The target is a CHAD domain-containing protein from Salinibacter ruber.

Target sequence: MDILRKANDRFDNHSDPAVRGAWRDVRDRVKGLRSAVKASHHSERAPRETVQLKKRRALKRLKRLREKASSRLYRTTLDDLEEEIRDTPVRV

Starting minibinder sequence: DLTREEKEEGRKFVFSILQQVANLADDIEDDPELAEEKKEEIKDIFKSNAKLIKKFIKDDPSLKRQVKSNIKDILGDVLDKEELDELVKLFD

Computed backbone of the complex, before any changes:
């Protein structure tokens, strides 16, 4: 199952608006990261640094989400999301 | 003319600047009361480094496009349209 879909099911309808907002920030940055990776596959000179920048930005918002959704119930989902972000290939 | 090594160092420098700006933009999102101060700091960072950034993007159209695209992505929700256009234009 797509980790964005799994995380969305857990957080997009969360009762705490701070959690919903923090999740939507992460989701947007991961979508931006995925788009940058896709674009880099179509360009011989697409800079890996843009992908790295977007990874760092996504991880920063994920840290904020972890602070707002600190329950152990979410730990596996948040860990899987972090792993996907960190393992995103910079360039083929 | 820049060597391959100098081009690589220039790219790293440019993205270090974009990372600094991204951190300031995140500071504004986290504390909107800092917006005026942090927006001026962002503008000063670009203006202070403009000559060197322009040197590195002069003969690198891909890096030039990535600088302009990342300025829009990082600052699009922080700066108004006029402010954003002014910064992007700085690197035309």
């Amino acid at each position: 199952m797509d980790i964005l879909r799994k995380a969305n099911d857990r957080f997009d309808n969360h009762s705490d608006p701070a959690v919903r907002g923090a999740w939507r920030d992460v989701r947007d940055r991961v979508k931006g990261l995925r788009s940058a990776v896709k674009a880099s596959h179509h360009s011989e000179r697409a800079p890996r640094e843009t992908v790295q920048l977007k990874k760092r930005r996504a991880l920063k918002r994920l840290k904020r989400l972890r602070e707002k959704a600190s329950s152990r119930l979410y730990r596996t989902t948040l860990d899987d999301l972090e792993e996907e972000i960190r393992d995103t290939p910079v360039r083929v | 003319d820049l060597t391959r090594e100098e081009k690589e160092e220039g790219r790293k420098f440019v993205f270090s600047i974009l990372q600094q700006v991204a951190n300031l933009a995140d500071d504004i999102e986290d504390d909107p009361e800092l917006a005026e101060e942090k927006k001026e700091e962002i503008k000063d960072i670009f203006k202070s480094n403009a000559k060197l950034i322009k040197k590195f993007i002069k003969d690198d159209p891909s890096l030039k496009r990535q600088v302009k695209s990342n300025i829009k992505d990082i600052l699009g929700d922080v700066l108004d349209k006029e402010e954003l256009d002014e910064l992007v234009k700085l690197f035309d």

All structures and effects described here are predicted, and none rests on a measurement.

## Design 1: S62Y

S62Y replaces a serine in binder helix 3 that grazes target P47. Its predicted effect on binding is unfavorable. No reliable binding pose emerges, leaving the cause unclear. The starting binder remains the parent sequence, the best so far and the basis for the next design.

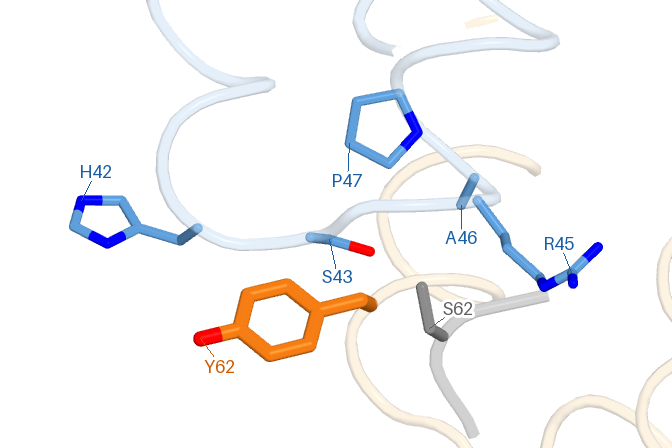
S62Y, with the old side chain in gray, the new one in orange and target residues, including R45, A46 and P47, in blue. Dashes in these pictures mark polar contacts in a single prediction; the text goes by what most predictions agree on, which may be fewer bonds.

## Design 2: E29L

E29L replaces a helix 1 glutamate that forms salt bridges with target R29 and R61 and rests against the latter. Predicted affinity is greatly improved, and this becomes the parent sequence. The leucine only brushes those arginines, but binder F15 gains packing against target L53, and binder A22 against target R57. Better seating of helix 1 may outweigh the lost salt bridges.

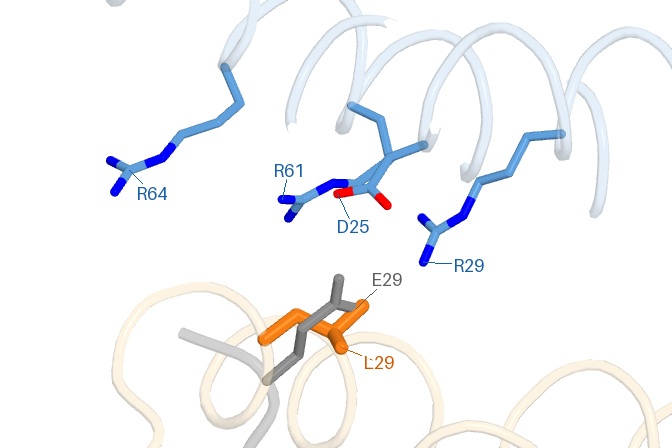
E29L beside target D25, R29, R61 and R64.

## Design 3: N70V

N70V replaces a helix 3 asparagine that hydrogen-bonds to target T50 and lies against L53. The prediction is far worse than for the parent sequence. The binder cannot be placed with confidence, plausibly because a valine side chain cannot supply the hydrogen bond.

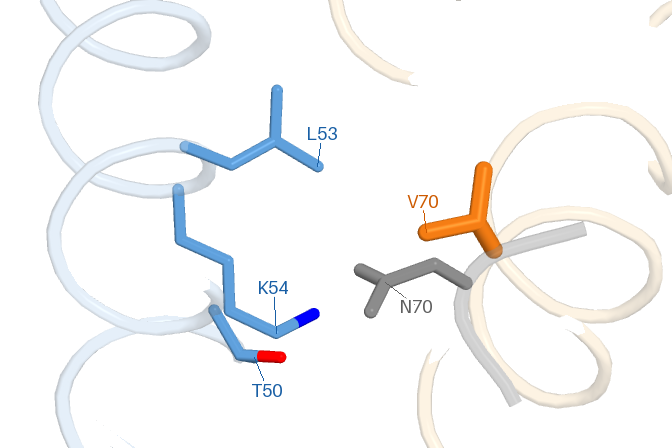
N70V overlaid on the parent pose, with target T50, L53 and K54.

## Design 4: F15I, L29F

In helix 1, F15I removes a ring packed against target E49, T50 and L53, while L29F enlarges a residue skimming target R29 and R61. Binding is expected to be much looser than with the parent sequence. No dependable pose results, and either lost ring packing or added bulk could be responsible.

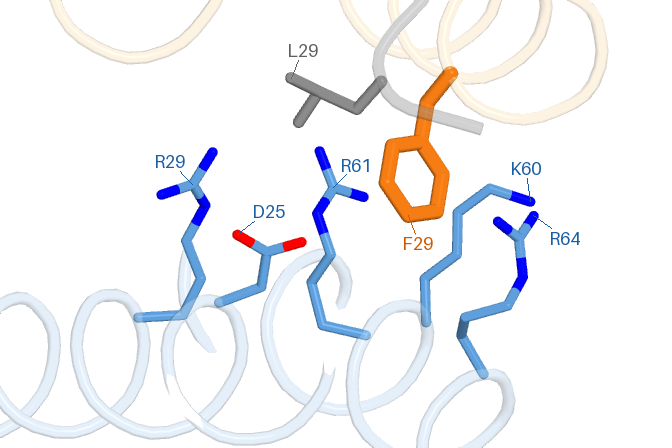
L29F near target R29, R61 and R64.

## Design 5: N70Y

N70Y puts an aromatic ring at the helix 3 position that contacts target T50 and L53. The computed effect is strongly unfavorable. The model finds no convincing complex; tyrosine can hydrogen-bond, but is probably too large to reproduce the asparagine's geometry.

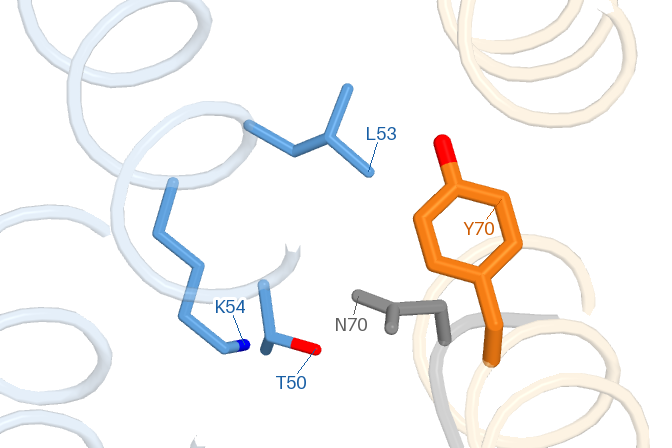
N70Y with target T50, L53 and K54.

## Design 6: Q19S, A22L, N70E

Q19S shortens a helix 1 residue that lies against target L53 and hydrogen-bonds to R56. A22L enlarges the alanine against target R57, and N70E adds charge beside target T50 and L53. Predicted affinity is severely compromised. The pose is uncertain, and lost hydrogen bonds cannot be separated from crowding as possible causes.

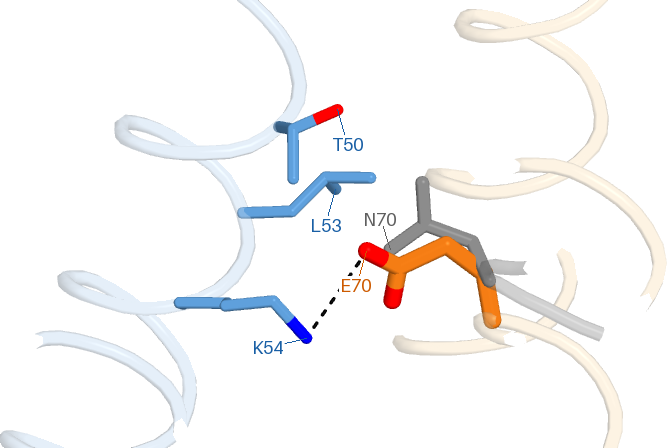
N70E beside target T50, L53 and K54.

## Design 7: L29W

L29W replaces the helix 1 leucine in marginal contact with target R29 and R61. The computed call is far worse. No reliable pose is found. Since leucine outperforms both glutamate and tryptophan, this position may suit a neutral side chain of moderate size.

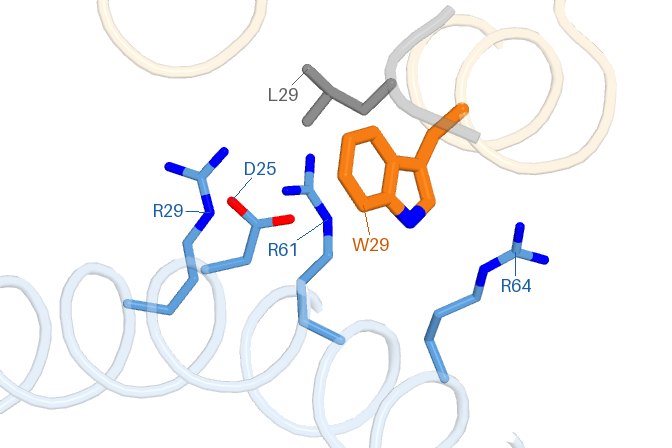
L29W near target D25, R29, R61 and R64.

## Design 8: R11Y, F15M, N70E

R11Y replaces the helix 1 arginine paired with target E49. F15M removes the ring against target E49, T50 and L53, and N70E changes the hydrogen-bond partner of target T50. The binder is predicted to hold much more loosely than the parent sequence.

In a shifted pose, binder Y11 meets target R45 and E49 and hydrogen-bonds to T50, binder M15 keeps only target E49 and T50, and binder E70 pairs with target K54. Binder D73 gains a salt bridge to target R29, but binder N23, D26 and D30 lose their links to target K60, R29 and R61, respectively. These losses, with binder D77 now near the like-charged target D25, may outweigh the gains.

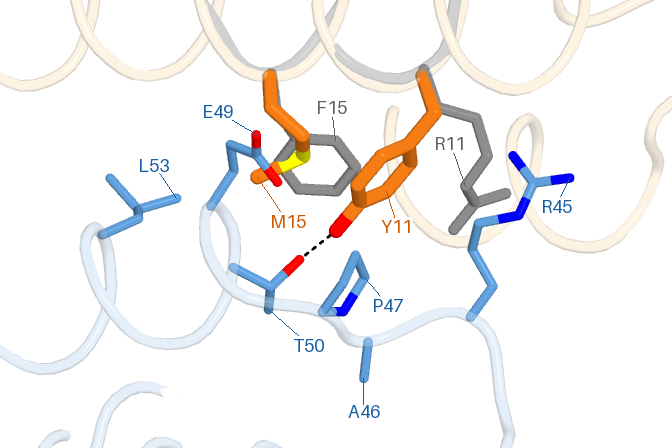
R11Y and F15M near target R45, E49, T50 and L53, with the parent binder overlaid on the new pose.

## Design 9: F15N, D30I, D73T

F15N removes the ring against target E49, T50 and L53. D30I removes helix 1 salt bridges to target R61 and R64, and D73T removes helix 3 salt bridges to target K54 and R57. The predicted effect is highly unfavorable. No trustworthy pose remains, perhaps because packing and charge pairing are sacrificed together.

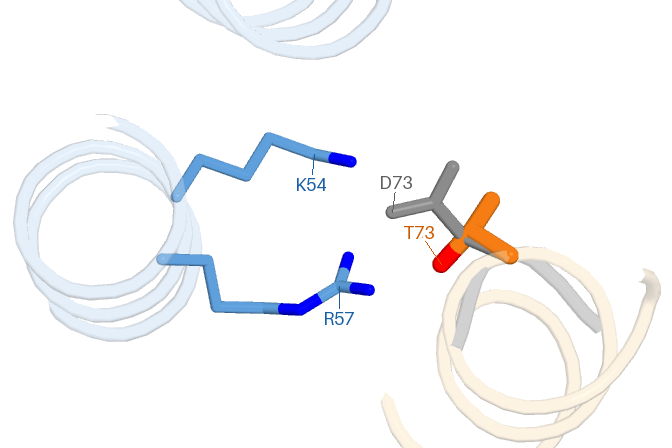
D73T overlaid on the parent pose, with target K54 and R57.

## Design 10: L18F, N23E, N70Q

In helix 1, L18F enlarges a residue grazing target L53, and N23E replaces a hydrogen-bond partner of target K60. N70Q lengthens the amide bonded to target T50. Modelled affinity falls sharply. The pose is unresolved; the longer amide may miss its partner, but no replacement is tested alone.

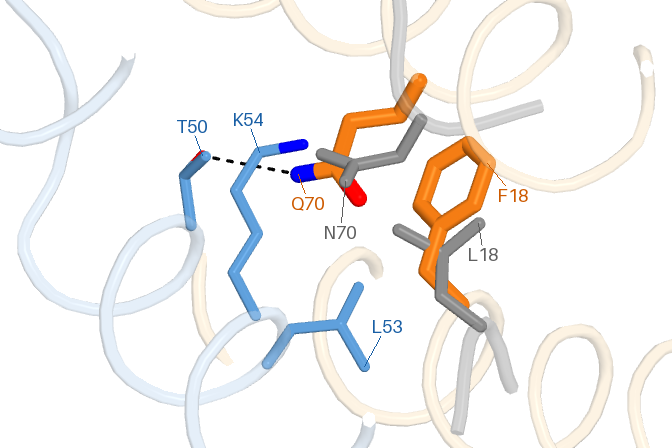
N70Q and L18F with target T50, L53 and K54.

## Design 11: R11Y, F15Y, D26Y

R11Y and F15Y alter the helix 1 residues around target E49, while D26Y replaces an aspartate bridging target R29, K60 and R61. The prediction is much worse. No pose is well supported, and loss of the acid facing this basic cluster is one plausible contributor.

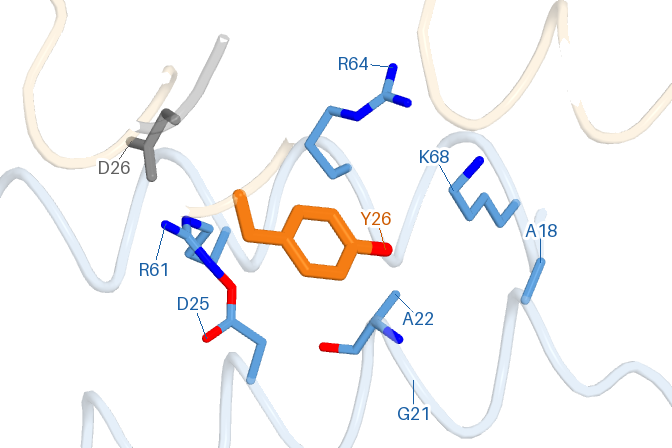
D26Y with target D25, R61, R64 and K68.

## Design 12: R11V, D30W

R11V and D30W replace residues at opposite ends of the helix 1 contact surface, the first salt-bridged to target E49 and the second to target R61 and R64. Much looser binding is expected.

The pose moves, with binder V11 against target A46 and E49 and binder W30 against target R64. Binder F15 reaches target A46, and binder D60 pairs with target R45. However, binder Q19, D26 and N70 lose polar links to target R56, R29 and T50, respectively. The original salt bridges may help keep the helix aligned.

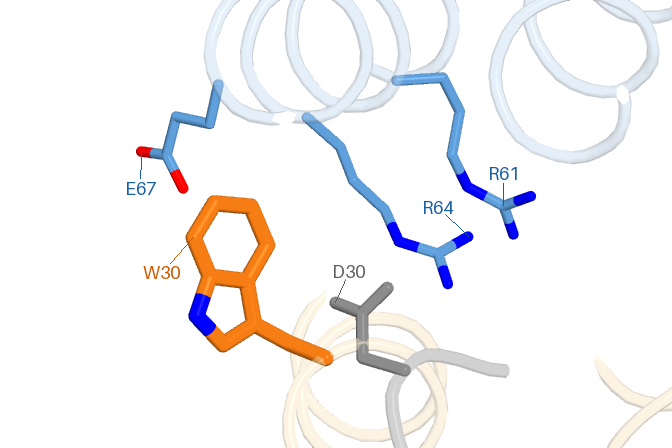
D30W beside target R61, R64 and E67.

## Design 13: Q19I, A22S, D73K

Q19I replaces the glutamine contacting target L53 and R56, A22S adds a hydroxyl beside target R57, and D73K reverses the charge paired with target K54 and R57. The computed effect is strongly unfavorable. The binder has no dependable placement; repulsion of the lysine is a likely factor, though it is not isolated.

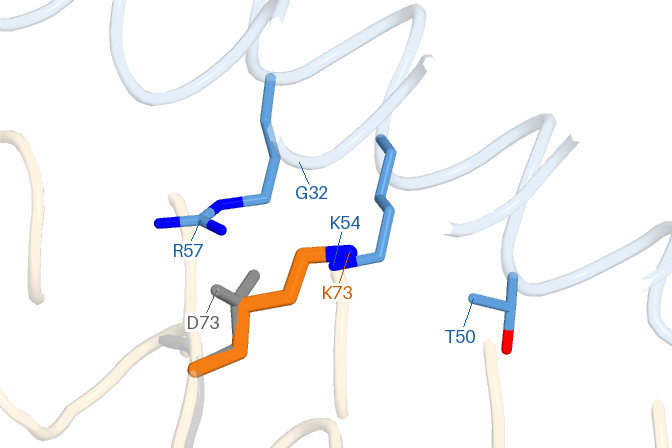
D73K overlaid on the parent pose, with target T50, K54 and R57.

## Design 14: D26Q

D26Q puts a neutral amide in place of the helix 1 acid paired with target R29, K60 and R61. Predicted affinity is greatly reduced. No convincing pose survives this single replacement, suggesting that the cluster needs a negative charge, although the added length may also matter.

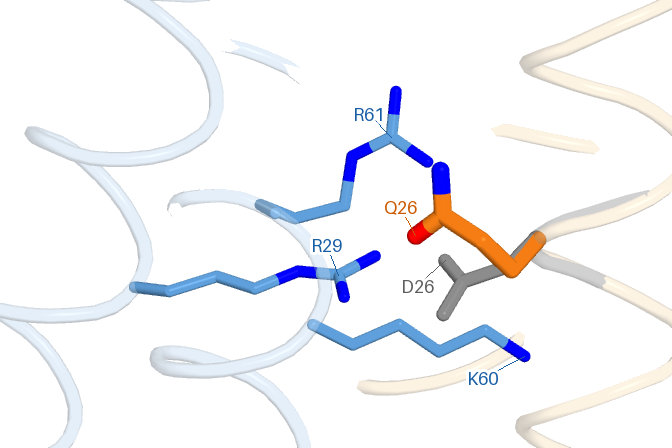
D26Q overlaid on the parent pose, with target R29, K60 and R61.

## Design 15: S62E, R65K, N70F

In helix 3, S62E and R65K change residues that brush target R45 and E44, respectively, while N70F replaces the asparagine bonded to target T50. The modelled result is far worse. The pose is uncertain. Losing the asparagine could suffice, as designs 3 and 5 suggest, but the other replacements may contribute.

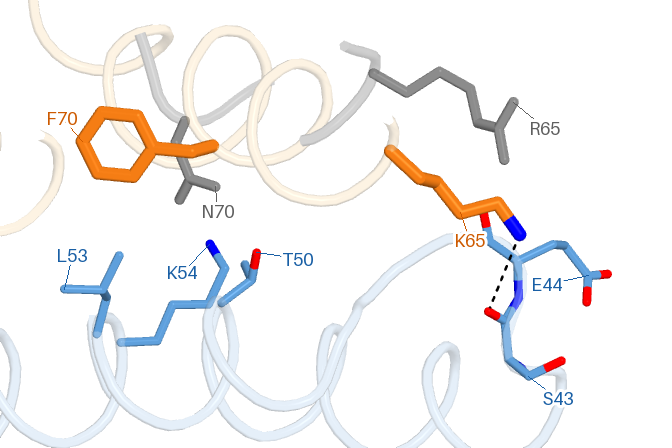
N70F and R65K with target E44, T50, L53 and K54.

## Design 16: Q19E, N23D, A25S

Q19E and N23D turn helix 1 amides hydrogen-bonded to target R56 and K60, respectively, into acids. A25S changes a residue without persistent target contact. Binding is predicted to be tighter, and all three replacements enter the parent sequence.

Binder E19 lies against target L53 and R56 and forms a salt bridge with the latter, while binder D23 bridges target R56 and K60. Binder S25 makes no lasting contact. Adding complementary charge with little change in shape probably helps, though individual contributions are unresolved.

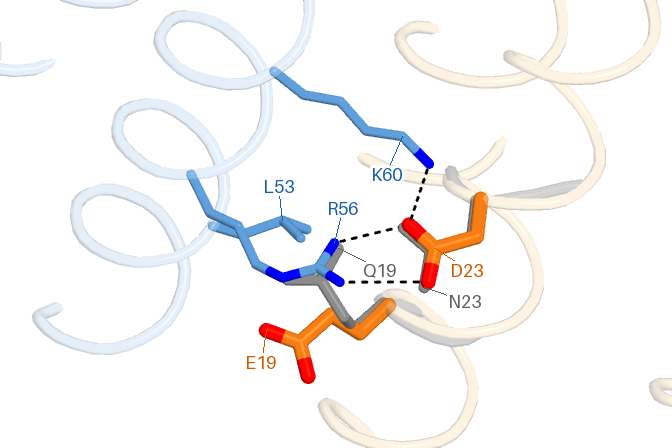
Q19E and N23D with target L53, R56 and K60.

## Design 17: L18V

L18V shortens the helix 1 leucine that lightly touches target L53. The predicted effect relative to the new parent sequence is unfavorable. Valine keeps that faint contact, but binder F15 loses its packing against target L53. The leucine may therefore act indirectly by supporting the nearby ring.

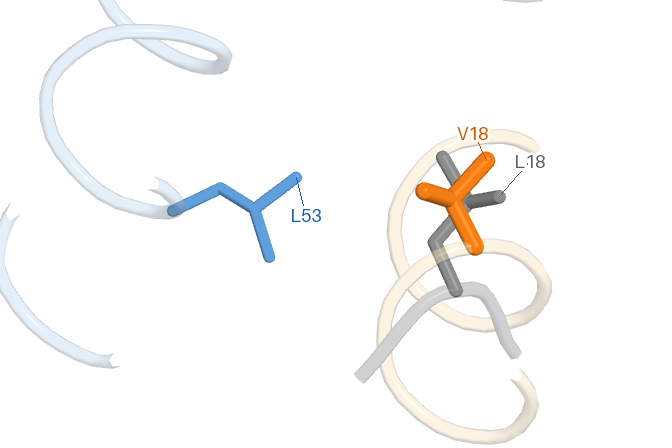
L18V beside target L53.

## Design 18: E9N, N70R, D73E

E9N changes a helix 1 residue with no stable target contact. N70R replaces the asparagine against target T50 and L53, and D73E lengthens the acid paired with target K54 and R57. Computed affinity is severely compromised. No reliable pose forms; a long, positive arginine near target K54 is one possible cause.

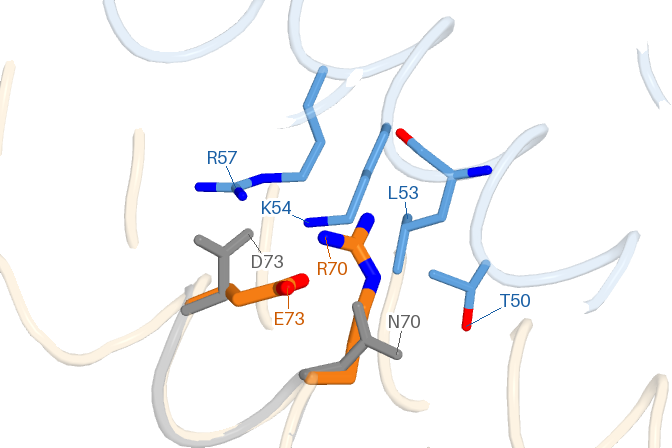
N70R and D73E overlaid on the parent pose, with target T50, L53, K54 and R57.

## Design 19: S62Y, Q66A

In helix 3, S62Y replaces a serine that now lacks steady target contact, and Q66A trims a glutamine that rests on target P47 and hydrogen-bonds to T50. The prediction is better, and both replacements are kept.

Binder Y62 lies against target R45, while target P47 keeps contact with binder A66 and gains it with binder F15. S62Y alone is unfavorable in design 1, so alanine may make room for the ring. The parent sequences also differ, however, and Q66A is not tested alone.

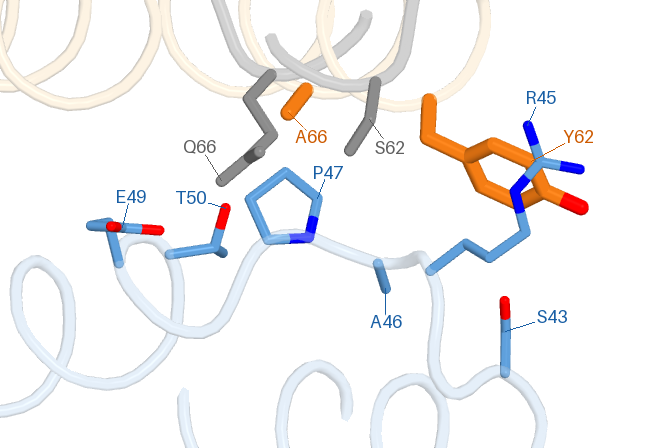
Q66A and S62Y with target R45, P47 and T50.

## What the predictions favor

Design 19 is the best overall, carrying E29L, Q19E, N23D, A25S, S62Y and Q66A. It is predicted to bind far better than the starting binder, with a confidently modelled interface.

Final sequence: DLTREEKEEGRKFVFSILEQVADLSDDILDDPELAEEKKEEIKDIFKSNAKLIKKFIKDDPYLKRAVKSNIKDILGDVLDKEELDELVKLFD

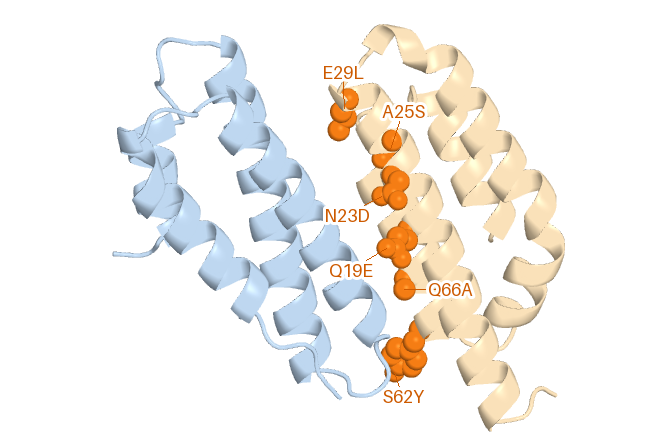
The final complex, with the target in pale blue, the binder in pale orange and side chains that differ from the start as orange spheres.

The predictions favor acidic side chains along the target's basic helical surface. Binder E19 and D23 serve target R56, with D23 also reaching target K60. Binder D26 pairs with target R29, K60 and R61, binder D30 with target R61 and R64, and binder D73 with target K54 and R57. Binder R11 supplies the positive partner for target E49.

Packing complements these charges. The favored binder has aromatic F15 against target P47, E49, T50 and L53, with binder L18 nearby, and small A22 and aliphatic I74 against target R57. Binder Y62 and A66 together suit the target loop at R45 and P47. Binder position 70 favors asparagine, hydrogen-bonded to target T50; every design that replaces it is predicted to be far worse.

The predictions argue against neutralizing binder D26, shortening binder L18, or choosing glutamate or tryptophan over leucine at binder position 29. They also disfavor replacing binder R11, F15, D30 or D73, although that evidence comes only from combined replacements.